Side-chain swaps in a nanobody against a KTSC domain protein

The target, a KTSC domain-containing protein from Hyphomicrobiales: MHMKPVKSSMISQVGYDAAKKVLHVHFPSGAQYEYHEVEPETHLALISAKSIGQHFIKHVRGVFKHRQIEATK

The starting nanobody: QVQLVESGGGLVQAGGSLRLSCAASGITVSTYWMAWYRQDPGKQRALVARIYRSGGTHYDDSVKGRFTISRDNAKNTVHLQMNSLKPEDTAVYYCNAEDVSTDEDYWGQGTQVTVSS

This is the structural model for those sequences.
Amino acid sequence: MHMKPVKSSMISQVGYDAAKKVLHVHFPSGAQYEYHEVEPETHLALISAKSIGQHFIKHVRGVFKHRQIEATK
Amino acid sequence: QVQLVESGGGLVQAGGSLRLSCAASGITVSTYWMAWYRQDPGKQRALVARIYRSGGTHYDDSVKGRFTISRDNAKNTVHLQMNSLKPEDTAVYYCNAEDVSTDEDYWGQGTQVTVSS
Repeated sequence: MHMKPVKSSMISQVGYDAAKKVLHVHFPSGAQYEYHEVEPETHLALISAKSIGQHFIKHVRGVFKHRQIEATK
Repeated sequence: QVQLVESGGGLVQAGGSLRLSCAASGITVSTYWMAWYRQDPGKQRALVARIYRSGGTHYDDSVKGRFTISRDNAKNTVHLQMNSLKPEDTAVYYCNAEDVSTDEDYWGQGTQVTVSS
């Protein structure tokens, strides 16, 4: 799975594992989250949105189960 | 002019079933993200189920295995089959259509579902 930068002040990078249906989101703060049970169409809509941050708030945050990824040292 | 009209709500005893329908005009349901939302008093609308353009679906965990969203392209309608209803399912249910390219939403007027014990 490849993380790709996105043009947004809210999130910095997005990655998607289609086999597991897991969306990975990295924030400018360094925080990292996994969102689960995310359909491929949701990932495509997010990275193609006019405002990726607004799309994330509307259709990802609070919709899908999530887990914060512990940073490894 | 986009119009979404819900029907099929009502009063039902716990354990019972209802089938909600959403008749759409001004859009083709197969080209939109179609969804059912619910609203509890004093709360914002919450997603219950969505059917994507591909036919893929998403359900809130509280309704998985009990509710089924479906789409009838020939009748331009979307349905929510609600089985094994619980008092906690009591809410106003709204049909939603989203144009994913513009992020514009369309909403129906809502239909009341009341589940008594």

The target site combined helical residues (Glu41, Thr42, Ala45, His55, Lys58, His59) with loop residues (Glu37, Glu39, Ala49, Val63, Phe64, Lys65). Numbering runs sequentially along each chain, without an antibody scheme. All structures and binding changes here are a model's predictions, not observations.

At the start, the nanobody's CDR1 and CDR2 gathered around target Glu41, CDR3 reached target Lys58 and His59, and framework Asp61 and Lys64 formed salt bridges with target Lys65 and Glu37, respectively. Each variant was built on and compared with the best design so far, called the reference.

Arg50Gln/Asp105Glu left predicted affinity about level, and the reference stayed. In CDR2, Arg50 had only grazed target His59, and glutamine made no lasting contact. In CDR3, Glu105 kept aspartate's salt bridge to target Lys58. Binder Val100 gained packing on target His55, while binder Glu98 lost its packing on His59 and Asp103 its backbone hydrogen bond to Lys58, so the changes may have balanced out.

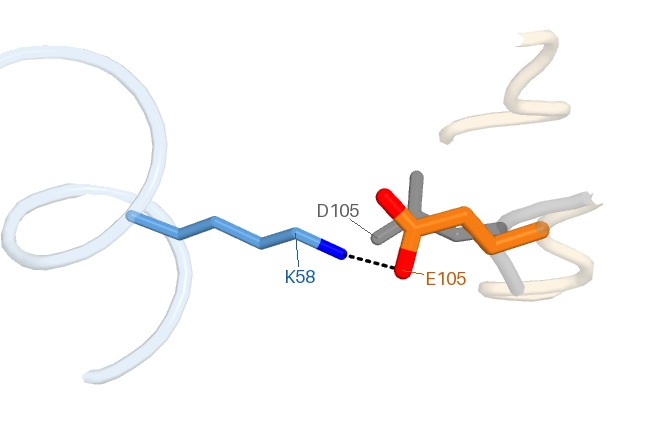
Asp105Glu beside target Lys58, with the old side chain gray, the new one orange and target residues blue. The close-ups each come from a single predicted structure, whose polar contacts are dashed; the discussion ignores those that don't recur across predictions.

Tyr52Phe/Val100Tyr was predicted to weaken binding and was dropped. Tyr52 in CDR2 had packed on target Glu39 and Glu41 and hydrogen-bonded to Thr42, while Val100 in CDR3 had only brushed target Ala45 and His55. The variant could not be placed reliably, so its contacts were unknown. Losing the hydroxyl at 52 or adding bulk at 100 could each have been responsible.

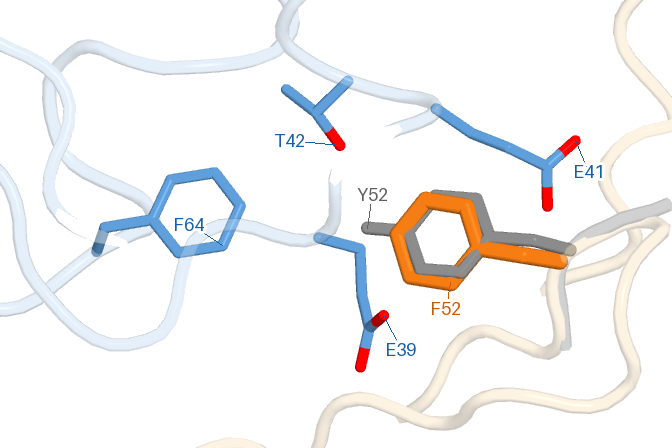
Tyr52Phe with target Glu39, Glu41, Thr42 and Phe64.

With Arg50Thr/Glu98His, predicted affinity fell, and the reference was retained. Glu98 in CDR3 had formed a salt bridge with target Lys58 and had both hydrogen-bonded to and packed on His59. Histidine lacks that negative charge, but with no dependable model of the complex, its effect could not be separated from that of shortening Arg50.

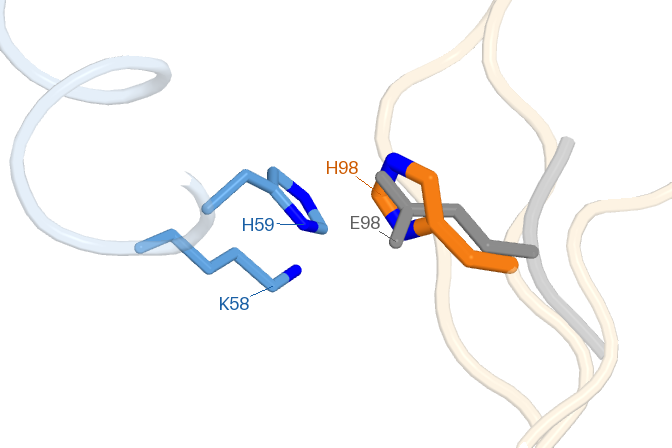
Glu98His near target Lys58 and His59.

Glu98Asn/Asp103Trp gave a large predicted loss and was discarded. Both CDR3 acids had engaged target Lys58, Glu98 through its charge and Asp103 through its backbone. No convincing binding arrangement emerged. Removing both charges near a lysine may have hurt, as may fitting a bulky indole at 103.

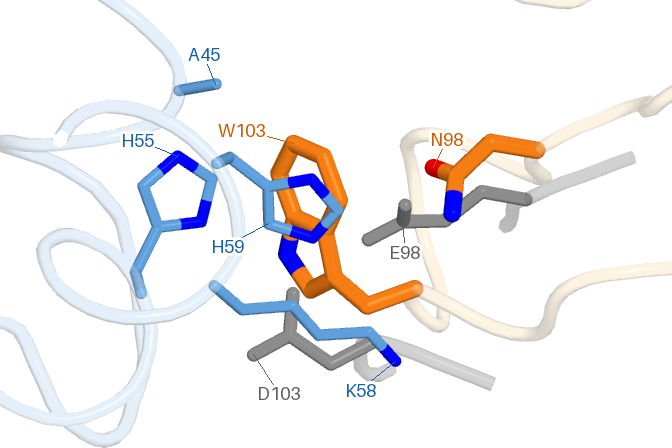
Asp103Trp and Glu98Asn with target Ala45, His55, Lys58 and His59.

Arg53His was predicted to strengthen binding and became the reference. Arg53 in CDR2 had made a salt bridge and a backbone hydrogen bond to target Glu41, whereas histidine held no steady contact. Binder Trp33 also lost its hydrogen bond to Glu41, and Ser54 lost the one from its backbone. In exchange, binder Tyr52 and His58 gained hydrogen bonds to target Glu39, with His58 packing there too. The loop appeared to have settled differently, which may have been worth more than an exposed salt bridge.

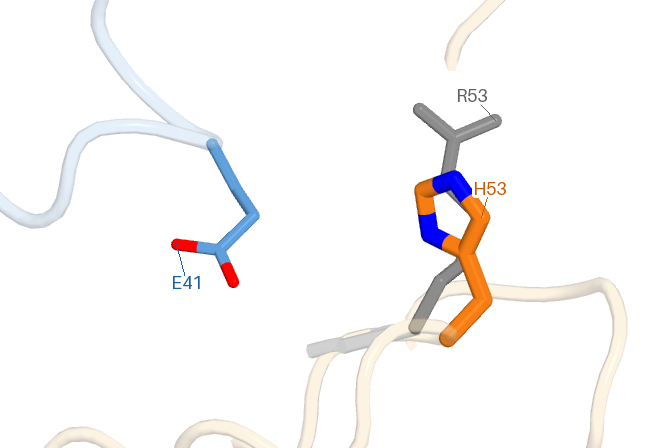
Arg53His beside target Glu41.

Predicted binding was weaker for Ser54Gln/Asp105Glu, which was not kept. Ser54 in CDR2 had hydrogen-bonded to and packed on target Glu41, and Asp105 had paired with target Lys58. The new contacts could not be resolved. Since Glu105 had been tolerated in an earlier pairing, the longer side chain at 54 seemed the likelier problem.

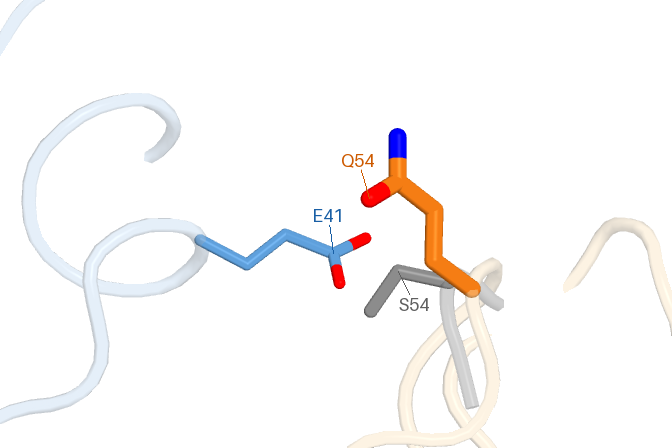
Ser54Gln beside target Glu41.

Ser101Gly/Asp103Tyr was predicted to bind much more weakly and was set aside. In CDR3, Ser101 had scarcely reached target Lys50, and Asp103 had made its backbone bond to target Lys58. The model found no reliable fit. This was another aromatic at 103 in a losing pair, although glycine could also have loosened the loop.

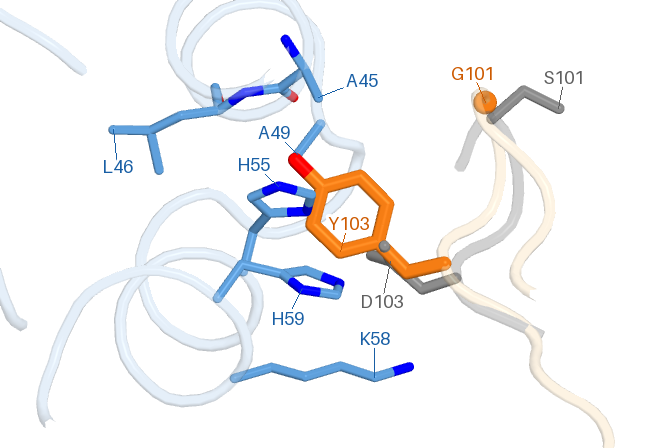
Asp103Tyr and Ser101Gly laid onto the earlier design's pose, with target Ala45, Ala49, His55, Lys58 and His59.

Predicted affinity fell sharply with Arg50Gln/Asp105Phe, so the reference stood. Phenylalanine could not replace Asp105's salt bridge to target Lys58, and the complex was too uncertain to read. Gln50 had been tolerated alongside Glu105, which pointed toward the phenylalanine, though that comparison predated His53.

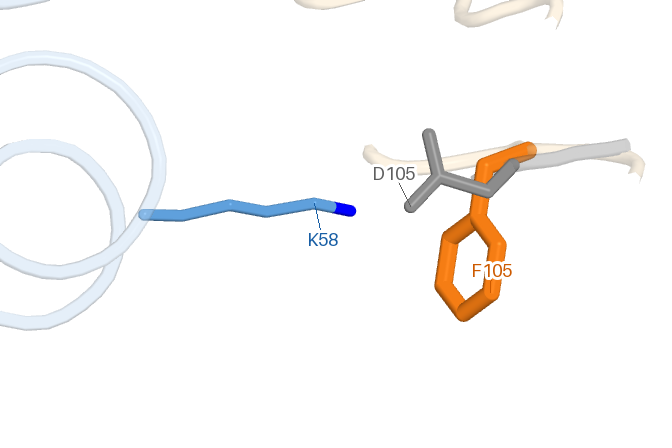
Asp105Phe beside target Lys58.

Ser54Glu/Asp105Glu also produced a large predicted loss and was rejected. It put a carboxylate where serine had hydrogen-bonded to target Glu41, while preserving the charge that had faced target Lys58. No trustworthy structure resulted. The drop exceeded that of Ser54Gln/Asp105Glu, which differed only at 54, consistent with repulsion from Glu41.

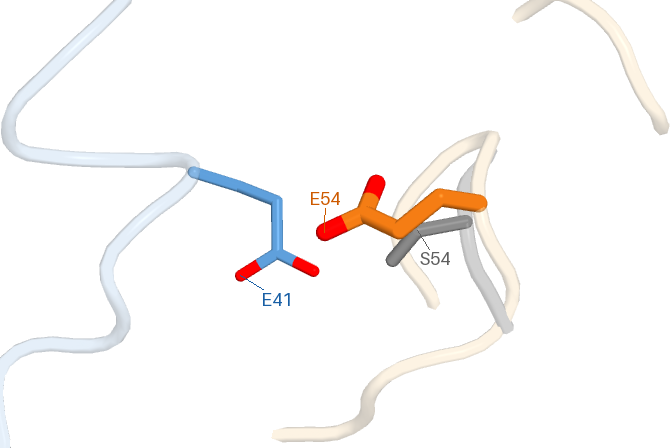
Ser54Glu laid onto the earlier design's pose, beside target Glu41.

Ser54Arg was predicted to weaken binding, leaving the reference unchanged. Although its charge complemented target Glu41, arginine made no stable contact, and serine's hydrogen bond and packing were gone. The position seemed to need a short hydrogen-bond donor more than a positive charge.

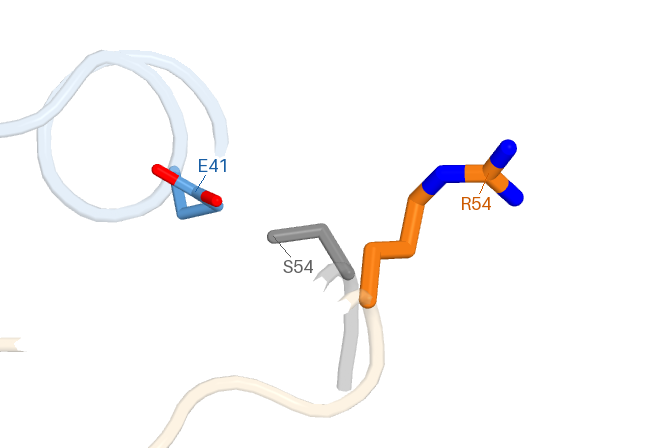
Ser54Arg beside target Glu41.

Glu98Phe left predicted binding essentially unchanged and was not adopted. The salt bridge to target Lys58 and hydrogen bond to His59 gave way to ring packing on target His55 and His59, while binder Trp33 lost its packing on His59. The charge at 98 was therefore dispensable here, apparently because nonpolar contact could compensate.

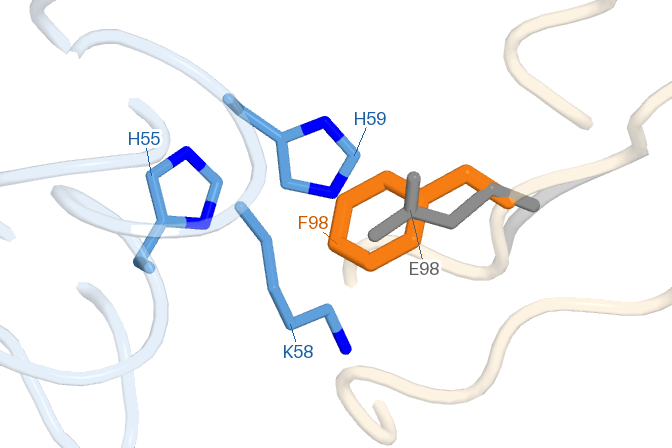
Glu98Phe with target His55, Lys58 and His59.

For His53Arg/Ser101Lys, predicted affinity fell, and His53 stayed in the reference. Arg53 recovered its bonds to target Glu41, as did binder Trp33 and the Ser54 backbone, and binder His58 gained a hydrogen bond to the backbone of target Val63. However, the Tyr52 hydrogen bond and His58 contacts to target Glu39 disappeared, and Lys101 found no steady partner. This mirrored the Arg53His result and supported the value of engaging Glu39, though Lys101 may have contributed.

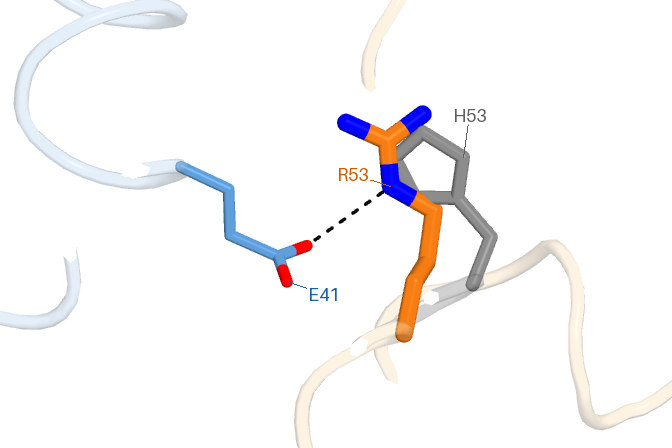
His53Arg beside target Glu41.

Tyr52Ile was predicted to weaken binding greatly and was discarded. Tyrosine had been hydrogen-bonding to target Glu39 and Thr42 while packing on Glu39 and Glu41. Isoleucine offers neither a hydroxyl nor a flat ring, and the nanobody no longer had a well-defined placement. As a lone swap, this was direct evidence that the model depended on Tyr52.

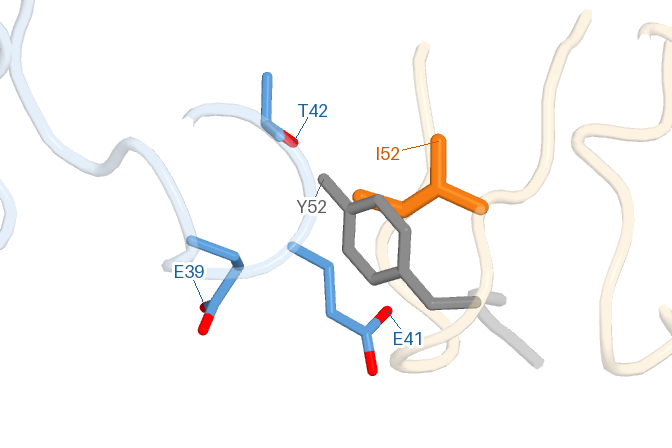
Tyr52Ile with target Glu39, Glu41 and Thr42.

Glu98Leu/Asp103Ser brought a predicted gain, and both swaps entered the reference. Leu98 kept packing on target His59 but gave up glutamate's polar bonds. Ser103 traded the backbone bond to target Lys58 for one to His59, and also hydrogen-bonded to and packed on target His55. Binder Glu104 took over the Lys58 salt bridge from Asp105.

Farther away, framework Leu47 gained packing on target Val63, binder His58 bonded to the backbone of target Glu37, and binder Trp33 came off His59. CDR3 seemed to fit the target's histidines better while still pairing with its lysine, but neither swap could be credited alone.

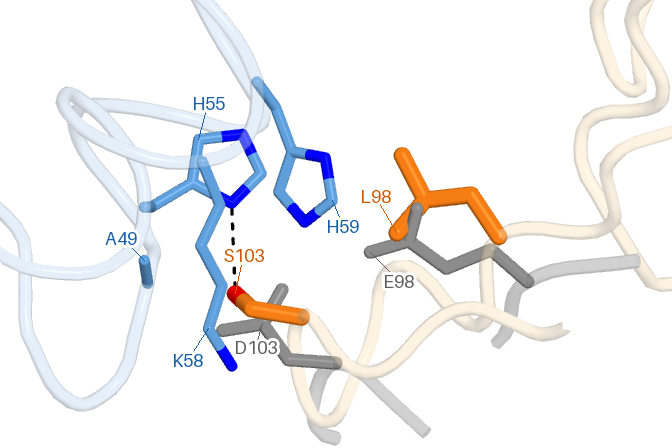
Asp103Ser and Glu98Leu with target Ala49, His55, Lys58 and His59.

Tyr32Asn/Gly56Ser was predicted to bind more tightly and became the next reference. Position 32 in CDR1 had no steady target contact before or after. In CDR2, Ser56 added a hydrogen bond to target Glu41 where glycine had offered none. A small hydroxyl suits that carboxylate and was the visible explanation, although an indirect contribution from Asn32 remained possible.

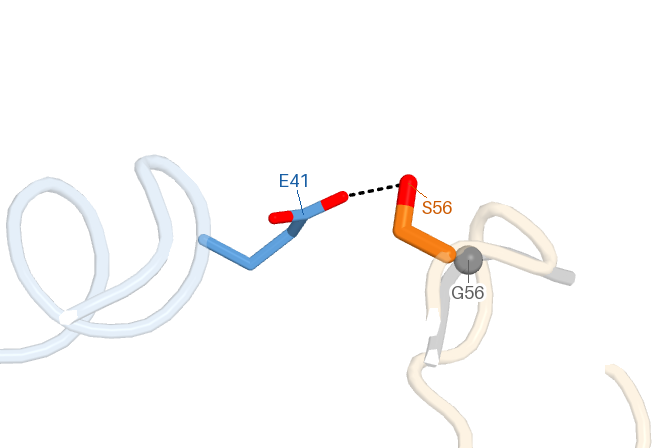
Gly56Ser beside target Glu41.

Asn32Tyr/His53Arg caused a steep fall in predicted affinity, and neither reversion was kept. Asn32 had held no lasting contact, His53 had only skimmed target Glu41, and the variant gave no credible complex. Those sparse contacts did not explain so large a loss, so an effect on loop shape was only a guess.

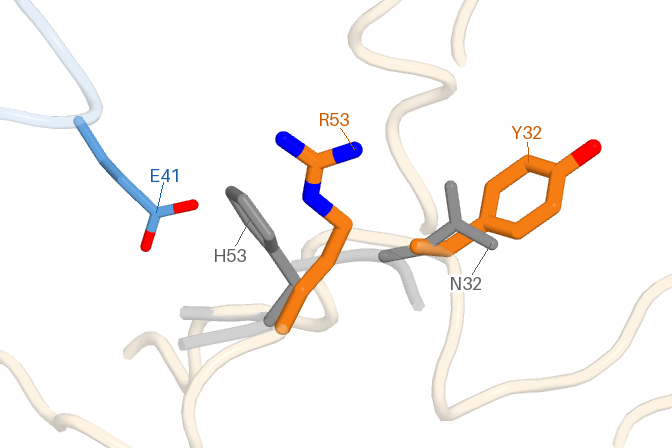
His53Arg and Asn32Tyr, with target Glu41.

Predicted binding was far weaker with Arg50Gly/Tyr59Gly, which was dropped. Binder Arg50 had lightly touched target Thr42 and Phe64, and binder Tyr59 had just reached target Glu37. The variant's placement was uncertain, and the lost contacts again explained little. Replacing large side chains with flexible glycines may have removed support for CDR2.

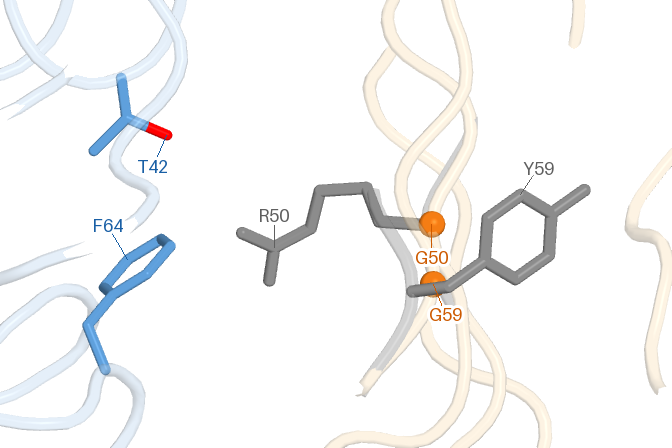
Arg50Gly and Tyr59Gly laid onto the earlier design's pose, with target Thr42 and Phe64.

Ser103Arg/Glu104Asp gave a predicted loss, and the reference held. Arg103 kept the hydrogen bonds to target His55 and His59, added others to target Ser48 and the Ala45 backbone, and packed on Ala45 and Ala49. The shorter Asp104, however, lost the salt bridge to target Lys58, and binder Asp105 lost its packing on His59. The added contacts apparently did not make up for these losses, or arginine carried a cost of its own.

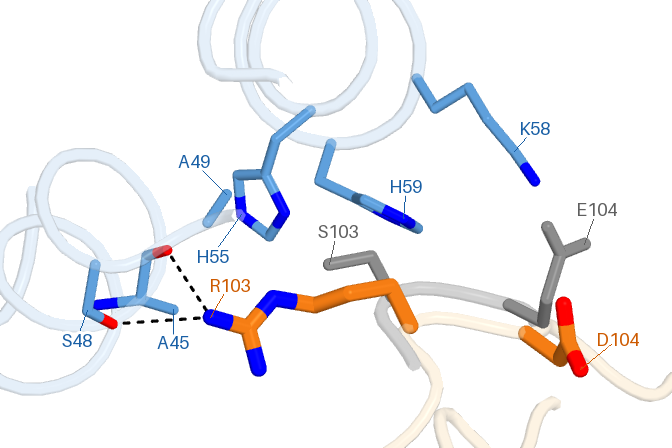
Ser103Arg and Glu104Asp with target Ala45, Ser48, Ala49, His55, Lys58 and His59.

Tyr52Leu/Ser54Thr was predicted to bind far more weakly and was not carried forward. Leucine could not supply tyrosine's hydrogen bonds to target Glu39 and Thr42, while threonine kept a hydroxyl but added a methyl beside target Glu41. No reliable structure emerged. Given the Tyr52Ile result, losing tyrosine could have been enough, which left Thr54 unjudged.

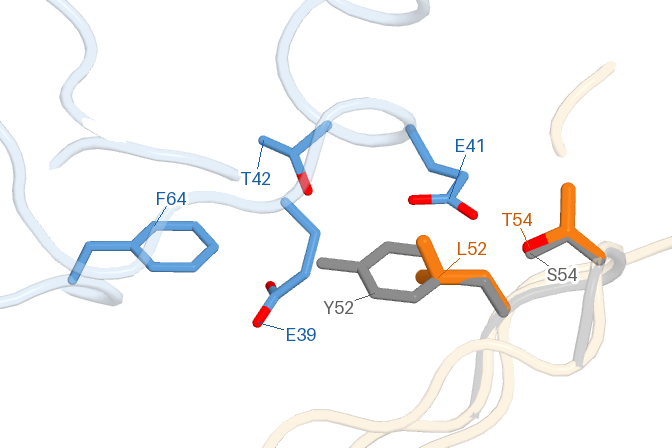
Tyr52Leu and Ser54Thr laid onto the earlier design's pose, with target Glu39, Glu41, Thr42 and Phe64.

The best design overall carried Tyr32Asn/Arg53His/Gly56Ser/Glu98Leu/Asp103Ser. Its predicted binding was far stronger than that of the starting nanobody, and its interface was modelled with confidence.

Its sequence: QVQLVESGGGLVQAGGSLRLSCAASGITVSTNWMAWYRQDPGKQRALVARIYHSGSTHYDDSVKGRFTISRDNAKNTVHLQMNSLKPEDTAVYYCNALDVSTSEDYWGQGTQVTVSS

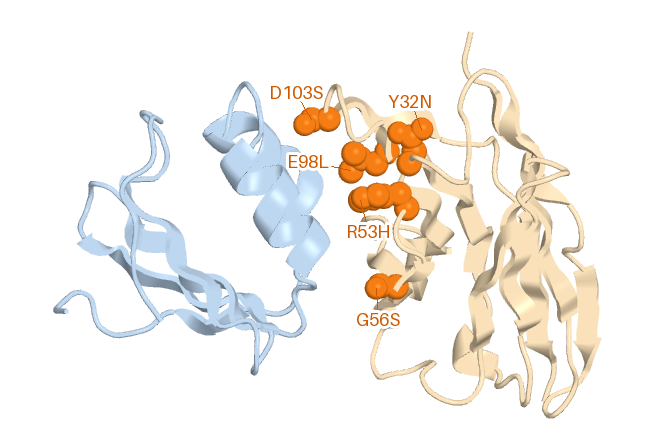
The whole final complex, with the target pale blue, the binder pale orange and the side chains that differ from the start as orange spheres.

Around the target's acidic patch, the predictions favored neutral hydrogen-bond donors and rings. Binder Tyr52 engaged Glu39, Glu41 and Thr42, with small serines at 54 and 56 bonding to Glu41. Binder Trp33 packed on Glu41, Thr42 and Ala45, and binder His58 reached Glu37, Glu39 and Phe64, though neither was ever swapped. Histidine was preferred over arginine at 53, despite arginine's salt bridge.

At target His55, Lys58 and His59, the predictions favored a nonpolar Leu98 together with a small polar Ser103, plus an acid able to reach the lysine, finally Glu104. Binder Asp105 packed on His59. The unaltered framework added Leu47 against target Val63 and salt bridges from Asp61 and Lys64 to target Lys65 and Glu37, although Asp61 also sat near the like charge of Glu37.

The predictions argued most clearly against replacing Tyr52 or putting a long or acidic side chain at 54. Aromatics at 103 or 105, glycines at 50 and 59, and a shorter acid at 104 also looked unfavorable, but that evidence came only from paired swaps.